How does a small helical protein hold on to a surface that is mostly greasy but edged with charges? It has to cover exposed leucine, isoleucine and valine side chains while giving the nearby aspartates, lysines and arginines either a partner or room for water. That is the problem posed by this site on an ArsR family transcriptional regulator from Streptomyces.

The target sequence: MNREGPVVLVDGEGVPVPEPLGKLIGFARARILILLDTPRSTSDLVALGGQALGSVGNHLKVLRDACLVERQRVGRSVLYRRTDVGEIIVKASER

The starting 66-residue minibinder: MDKEAIKEFIDRVAESLMRSAKRGFSKKAVQRFKDLIKDIPDLSPDELSPKFLKEIAKVVKENKKK

The predicted pose of the binder on its target:
């Protein structure tokens, strides 16, 4: 029964998610936003977060549409990173 | 559910947005984002989440030319 998002604790993938952030953007997406403390590729996020590639891609799209994450092409790779607003949100969640 | 924590979080985001001299976010747009706090008692997290995501994007998009 998951009428509200789960508790702040992560599903064993090792990235703690503050509850307000997880509740407001989704815990899986919050984990991704937190992992983007450095620019990372989709493959990096899959390896670090343990979610399937399609799910990571969908979450990145939501984060980009919300202007929390931006994309940068580096050669043939695509890296994601937090925008300034994404940084503000993560910092605000740390209390 | 800790609604006070969510309120405090939104307050901190809005305060940080208003103080961001580098970005020059519109006060009107930031206040509209902060008004989400008024919805906390009436909306479930599932209902509040899309509003949060939409309103934060508006702050960025409405402010890009100012």
């Amino acid at each position: 029964m998951n009428r509200e998002g789960p508790v702040v604790l992560v599903d064993g993938e090792g990235v703690p998610v503050p509850e307000p952030l997880g509740k407001l953007i989704g815990f899986a997406r919050a984990r991704i936003l937190i992992l983007l403390d450095t620019p990372r590729s989709t493959s990096d996020l899959v390896a670090l977060g343990g979610q399937a590639l399609g799910s990571v891609g969908n979450h990145l799209k939501v984060l980009r549409d919300a202007c929390l994450v931006e994309r940068q092409r580096v050669g043939r790779s695509v890296l994601y990173r937090r925008t300034d607003v994404g940084e503000i949100i993560v910092k605000a969640s740390e209390r | 559910m800790d609604k006070e924590a969510i309120k405090e979080f939104i307050d901190r985001v809005a305060e940080s947005l208003m103080r961001s001299a580098k970005r020059g976010f519109s006060k009107k747009a930031v206040q509209r984002f902060k008004d989400l706090i008024k919805d906390i008692p009436d909306l479930s997290p599932d209902e509040l989440s899309p509003k949060f995501l939409k309103e934060i994007a508006k702050v960025v998009k409405e402010n890009k030319k100012k």

Every structure and binding outcome here comes from prediction, with nothing measured in a lab.

The binder docks mainly through its first and third helices, which lie against target residues Pro20, Leu24, Ile25, Ala66, Val85 and Ile89. Each variant is built on the best design so far, the incumbent, and compared with it. Replacements always refer to the binder.

Q: Does Met1Phe/Ala5Ser/Phe9Gln/Arg23Gln help or hurt?

A: It hurts badly in the prediction, and no reliable complex emerges. Binder Phe9 normally nestles among target Pro20, Leu24, Ile89, Ala92 and Ser93, while binder Arg23 forms a salt bridge with target Asp84. Glutamine offers neither a greasy ring nor a charge, so both are suspects. Binder positions 1 and 5 only graze the target.

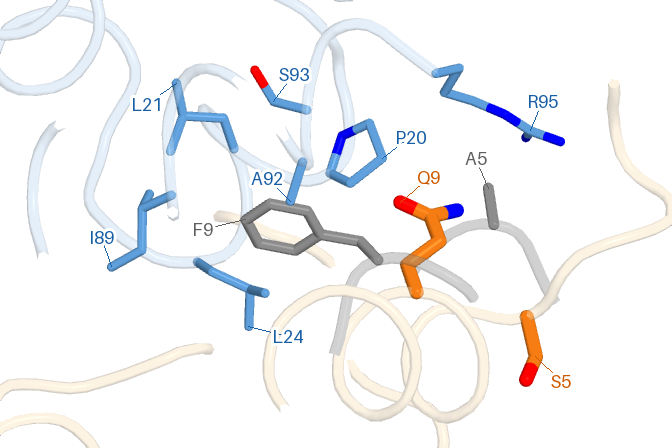
Phe9Gln and Ala5Ser overlaid on the earlier pose near target Pro20, Leu24 and Ile89, with old side chains gray, new ones orange and target residues blue. Here and below, any dashes link polar atoms that lie close in one sampled model; the description keeps to bonds found in a majority of the models.

Q: Is Ile6Thr/Glu8Asp/Leu17Tyr/Phe25Ile predicted to bind more strongly?

A: No, it appears to bind far more weakly, without a trustworthy pose. In the incumbent, Ile6 covers target Pro20 and Leu24, and Leu17 and Phe25 meet target Val85. Binder Glu8 has no lasting contact. Altering three hydrophobic contacts at once may be too much.

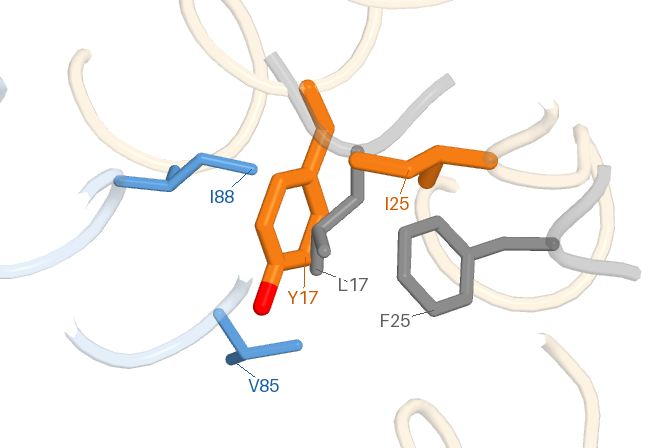
Leu17Tyr and Phe25Ile beside target Val85 and Ile88.

Q: Which is expected to bind more strongly, Ser16Gly or the incumbent?

A: Neither; they look equivalent. Serine and glycine both just brush target Ile88, so the hydroxyl seems to contribute little. The incumbent stays.

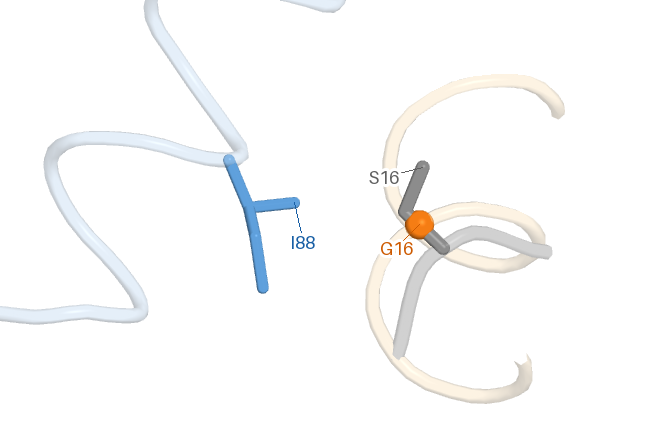
Ser16Gly beside target Ile88.

Q: Is Ala57Lys a stronger binder in the model?

A: No, it is predicted to bind about as well. Alanine rests on target Ala66. Lysine keeps that contact, reaches target Asp65 and hydrogen bonds to its backbone, but binder Lys61 comes off target Cys67. Gain and loss may cancel, and the replacement is not kept.

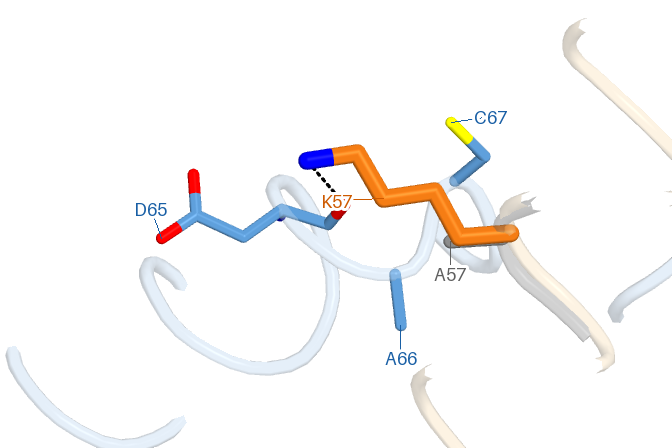
Ala57Lys with target Asp65, Ala66 and Cys67.

Q: Any binding benefit from Ala14Leu/Ser49Thr/Ala57Lys/Val60Gln?

A: None; it is a predicted liability. Binder Thr49 keeps serine's hydrogen bond to the backbone of target Leu24 and adds contact with target Ile25. Binder Gln60 retains valine's neighbors, target Cys67 and Val85, and bonds to the Cys67 backbone. Lys57 again reaches target Asp65, and position 14 stays off the interface. Meanwhile binder Phe25 leaves target Val85 and binder Lys61 leaves target Cys67, losses that may outweigh the additions.

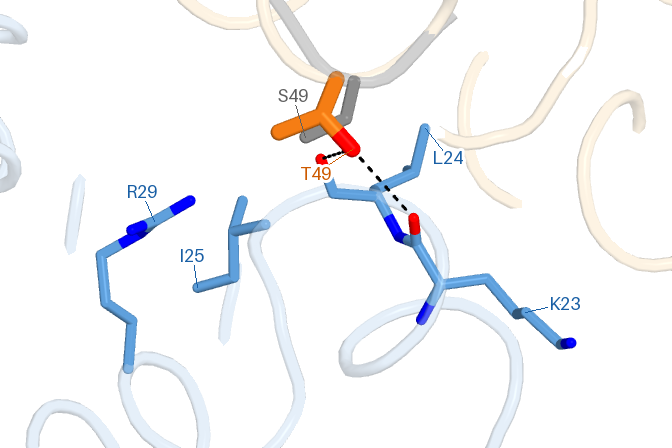
Ser49Thr near target Lys23, Leu24, Ile25 and Arg29.

Q: Will Arg23Lys/Phe25Tyr/Phe52Leu/Leu53Phe let the binder engage the target more strongly?

A: No, much less strongly by prediction, and the docking becomes uncertain. Binder Phe52 ordinarily spans target Leu24, Ile25 and Ile89, with Leu53 against target Ile25 and Ala66. Swapping them preserves greasiness but changes shape. The residues facing target Asp84 and Val85 change too, so the cause cannot be singled out.

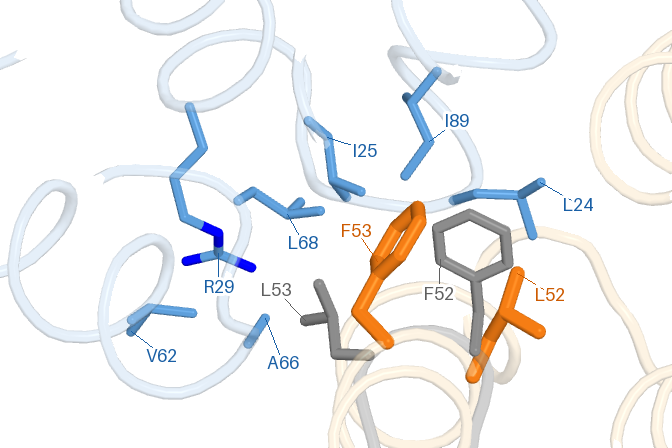
Phe52Leu and Leu53Phe overlaid on the earlier pose near target Leu24, Ile25, Ala66 and Ile89.

Q: Does Ile6Phe help or hurt?

A: It is predicted to hurt. The ring meets target Pro20 and Leu24 just as isoleucine does, and binder Met1 and Ser49 pick up contacts around target Lys23 and Ile25. However, binder Ile10 loses target Leu24 and binder Ile56 loses target Ile89. The bulkier side chain probably disturbs the surrounding fit.

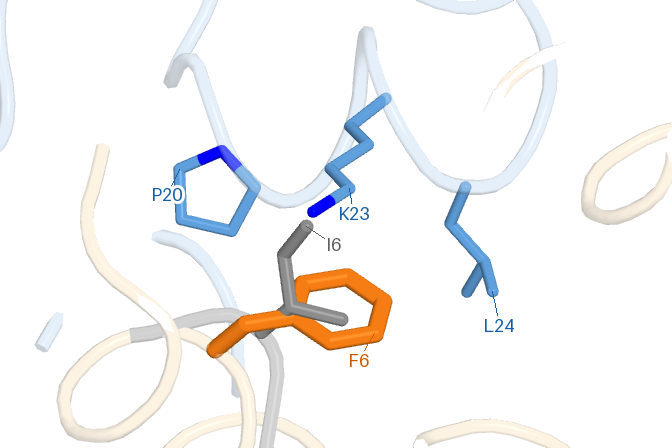
Ile6Phe with target Pro20, Lys23 and Leu24.

Q: Is Ala21Leu predicted to bind more strongly?

A: No, it appears to bind more weakly. Neither side chain makes steady contact with the target, yet binder Phe25 and Ile56 both lose target Val85. The effect looks indirect, perhaps a shift in the binder's own packing.

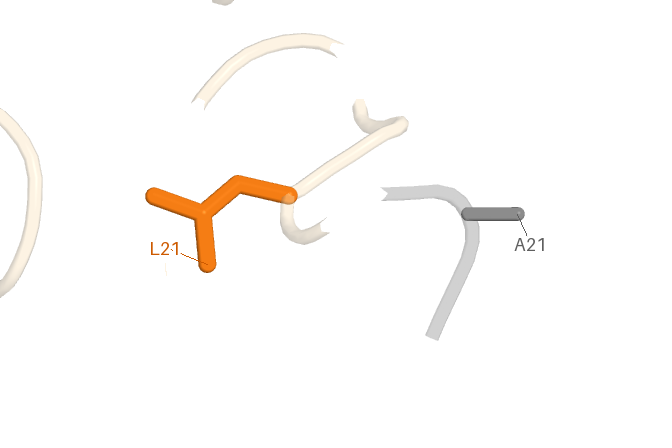
Ala21Leu, with the old binder overlaid on the new pose and no target residue near enough to draw.

Q: How does Ile6Phe/Leu17Phe/Leu48Ile/Ala57Leu rank against the incumbent?

A: The incumbent is expected to bind more strongly. Binder Phe6 trades target Leu24 for Lys23, Phe17 only skims target Val85, and Leu57 gives up target Ala66. Ile48 still meets target Leu24. Binder Met1 and Val13 gain contacts, but Ile10, Phe25 and Ile56 lose target Leu24, Val85 and Leu68, respectively. The larger side chains seem to fit less snugly.

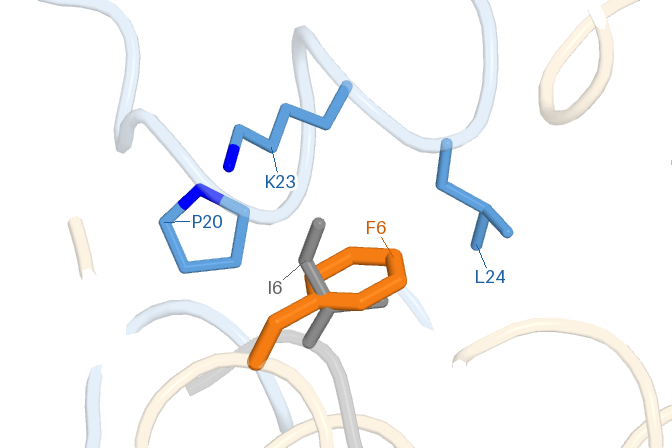
Ile6Phe in this combination, near target Pro20, Lys23 and Leu24.

Q: Is Met1Ser/Ile6Tyr/Val13Ala/Phe25Leu a stronger binder in the model?

A: No, it is predicted to be much weaker, with no dependable pose. It puts another ring at binder position 6, trims Val13 where it meets target Ile89, and removes the ring facing target Val85. The tyrosine is a plausible culprit given the Ile6Phe result, but it is not tested alone.

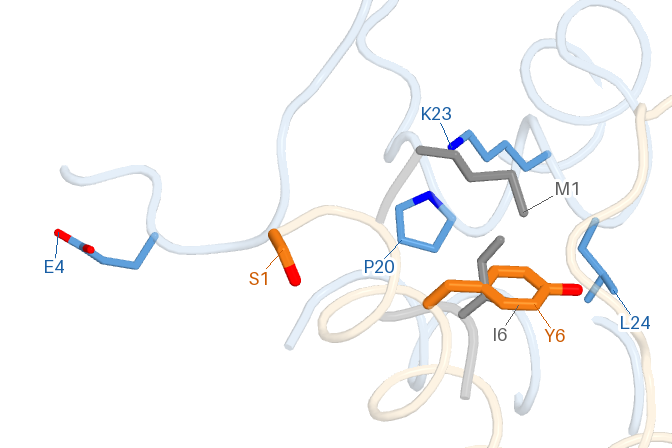
Ile6Tyr and Met1Ser near target Glu4, Pro20, Lys23 and Leu24.

Q: Any binding benefit from Arg12Met?

A: None; the prediction marks it as a liability. Binder Arg12 lies against target Ala92 and Arg95 and hydrogen bonds to the Ala92 backbone. Methionine cannot donate that bond and makes only glancing contact, which likely explains the decline. A new contact between binder Ile6 and target Lys23 does not make up for it.

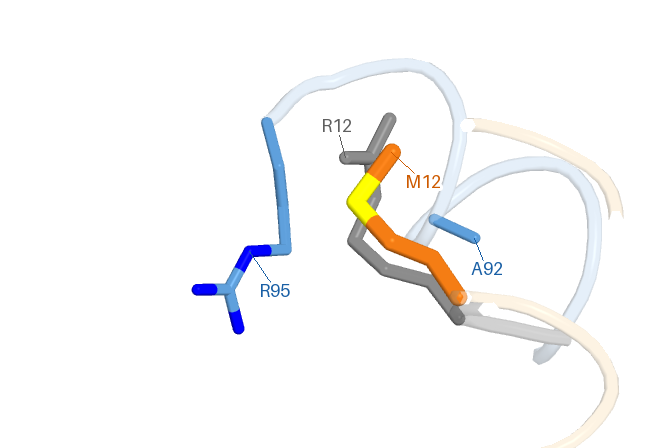
Arg12Met with target Ala92 and Arg95.

Q: Will Val13Ala/Ala57Lys/Lys61Leu/Lys64Arg let the binder engage the target more strongly?

A: Yes, it is predicted to engage more strongly, and all four replacements carry forward. Binder Lys57 extends from target Ala66 to Asp65. Ala13 and Leu61 touch target Ile89 and Cys67 more lightly than their predecessors, and position 64 remains off the interface. These contacts do not explain the gain. Ala57Lys alone is neutral, and none of the others is isolated.

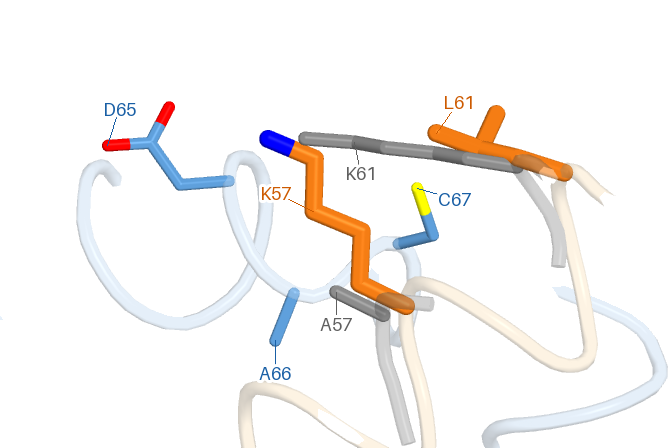
Ala57Lys and Lys61Leu near target Asp65, Ala66 and Cys67.

Q: Does Asp2Asn/Phe9His/Leu17Ile/Arg23Glu help or hurt?

A: It hurts severely in the model, which finds no convincing complex. In the new incumbent, Phe9 also reaches target Leu21, and Leu17 covers target Val85 and Ile88. Histidine makes the first site more polar, isoleucine reshapes the second, and binder Glu23 would face a like charge in target Asp84. Any of these could contribute.

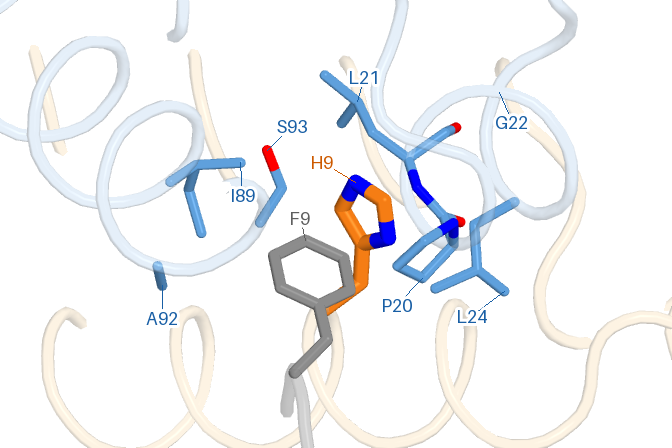
Phe9His overlaid on the earlier pose among target Pro20, Leu21, Leu24, Ile89 and Ala92.

Q: Is Ala21Leu, made on the current incumbent, predicted to bind more strongly?

A: Yes, it appears to bind more strongly, and it becomes the incumbent. Binder Leu21 still has no steady target contact, but binder Phe25 now gains target Ile88. The same replacement is unfavorable in the starting design, so its effect depends on context. Both times the outcome tracks Phe25's contacts, suggesting that position 21 influences how that loop sits.

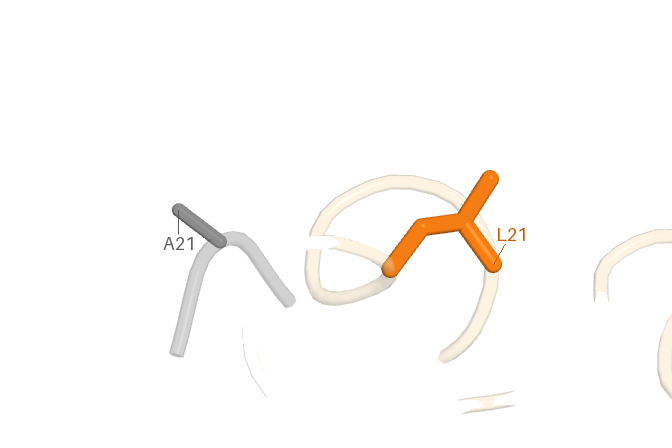
Ala21Leu on this background, with the old binder overlaid on the new pose and no target residue within drawing range.

Q: Which is expected to bind more strongly, Pro45Glu or the incumbent?

A: The incumbent, by a wide predicted margin. Binder Pro45 rests against target Lys23, and glutamate turns that contact into a salt bridge. But binder Arg23 loses its own bridge to target Asp84, and binder Phe25 lets go of target Val85 and Ile88. Losing the rigid proline, or adding the charge pair, may tilt the binder away from that distant patch.

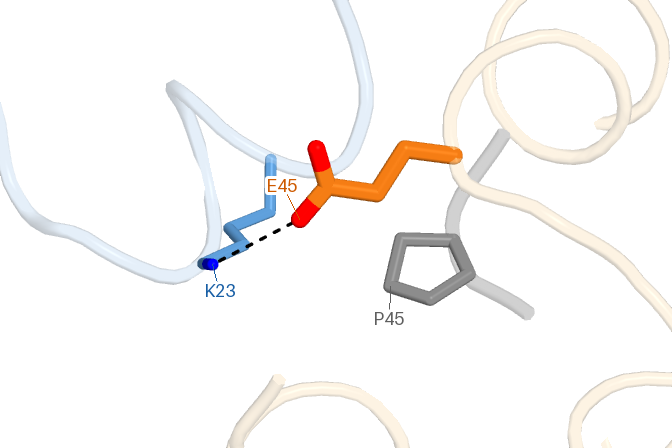
Pro45Glu beside target Lys23.

Q: Is Ala5Met/Ser16Tyr/Leu17Lys/Leu61Gln a stronger binder in the model?

A: No, it is predicted to be far weaker. Binder Met5 gains packing with target Glu19, Pro20 and Lys23, and Tyr16 with target Ile88 and Lys91. But Lys17 abandons target Val85 and Gln61 leaves target Cys67, while binder Ile6, Phe9 and Phe25 each lose a contact. A charge on the greasy Val85 patch is one likely cost.

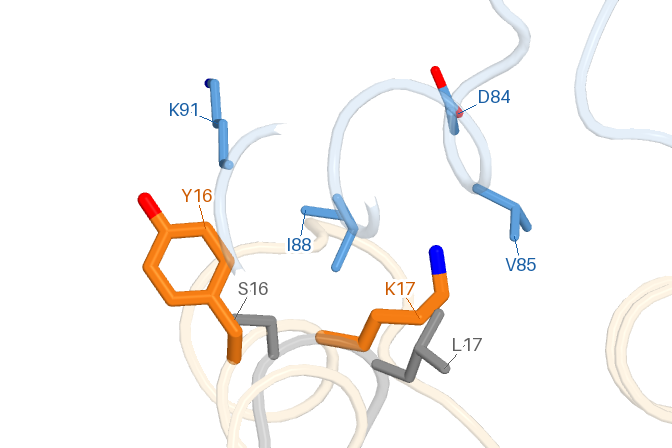
Leu17Lys and Ser16Tyr near target Asp84, Val85, Ile88 and Lys91.

The best design overall carries Val13Ala/Ala21Leu/Ala57Lys/Lys61Leu/Lys64Arg. It has a confidently modelled interface and is predicted to bind more strongly than the start.

Its sequence: MDKEAIKEFIDRAAESLMRSLKRGFSKKAVQRFKDLIKDIPDLSPDELSPKFLKEIKKVVLENRKK

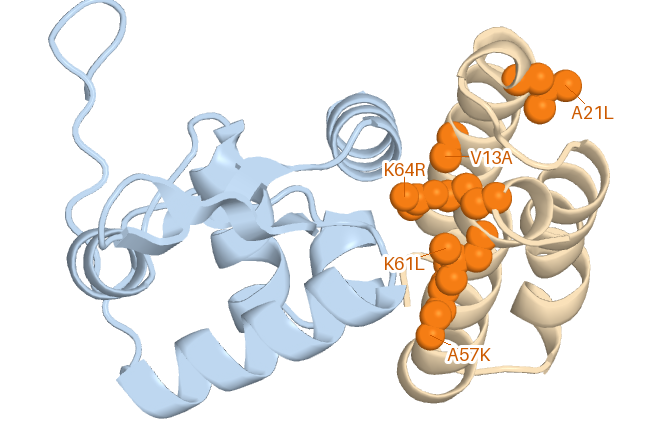
The final complex, with the target pale blue, the binder pale orange and side chains that differ from the start as orange spheres.

The predictions favor a closely fitted hydrophobic face. Binder Ile6, Phe9, Ile10, Leu48 and Phe52 surround target Leu24, while Leu53 covers target Ile25 and Ala66. Binder Leu17, Phe25, Ile56 and Val60 gather around target Val85. At the rim, the favored design has Arg12 and Ser49 bonding to the target backbone, Arg23 paired with target Asp84, and Pro45 against target Lys23. Positions 6, 12 and 45 have support from single replacements; the rest are inferred from contacts and combined changes.

The predictions argue against an aromatic ring at binder position 6, methionine at 12 and glutamate at 45, and less directly against polar side chains at 9 and 17 or giving up Arg23. Positions 16 and 57 tolerate glycine and lysine, respectively, and leucine at 21 is favored only alongside the other retained replacements. Above all, they discourage new contacts that come at the price of pulling binder Phe25 off target Val85 and Ile88.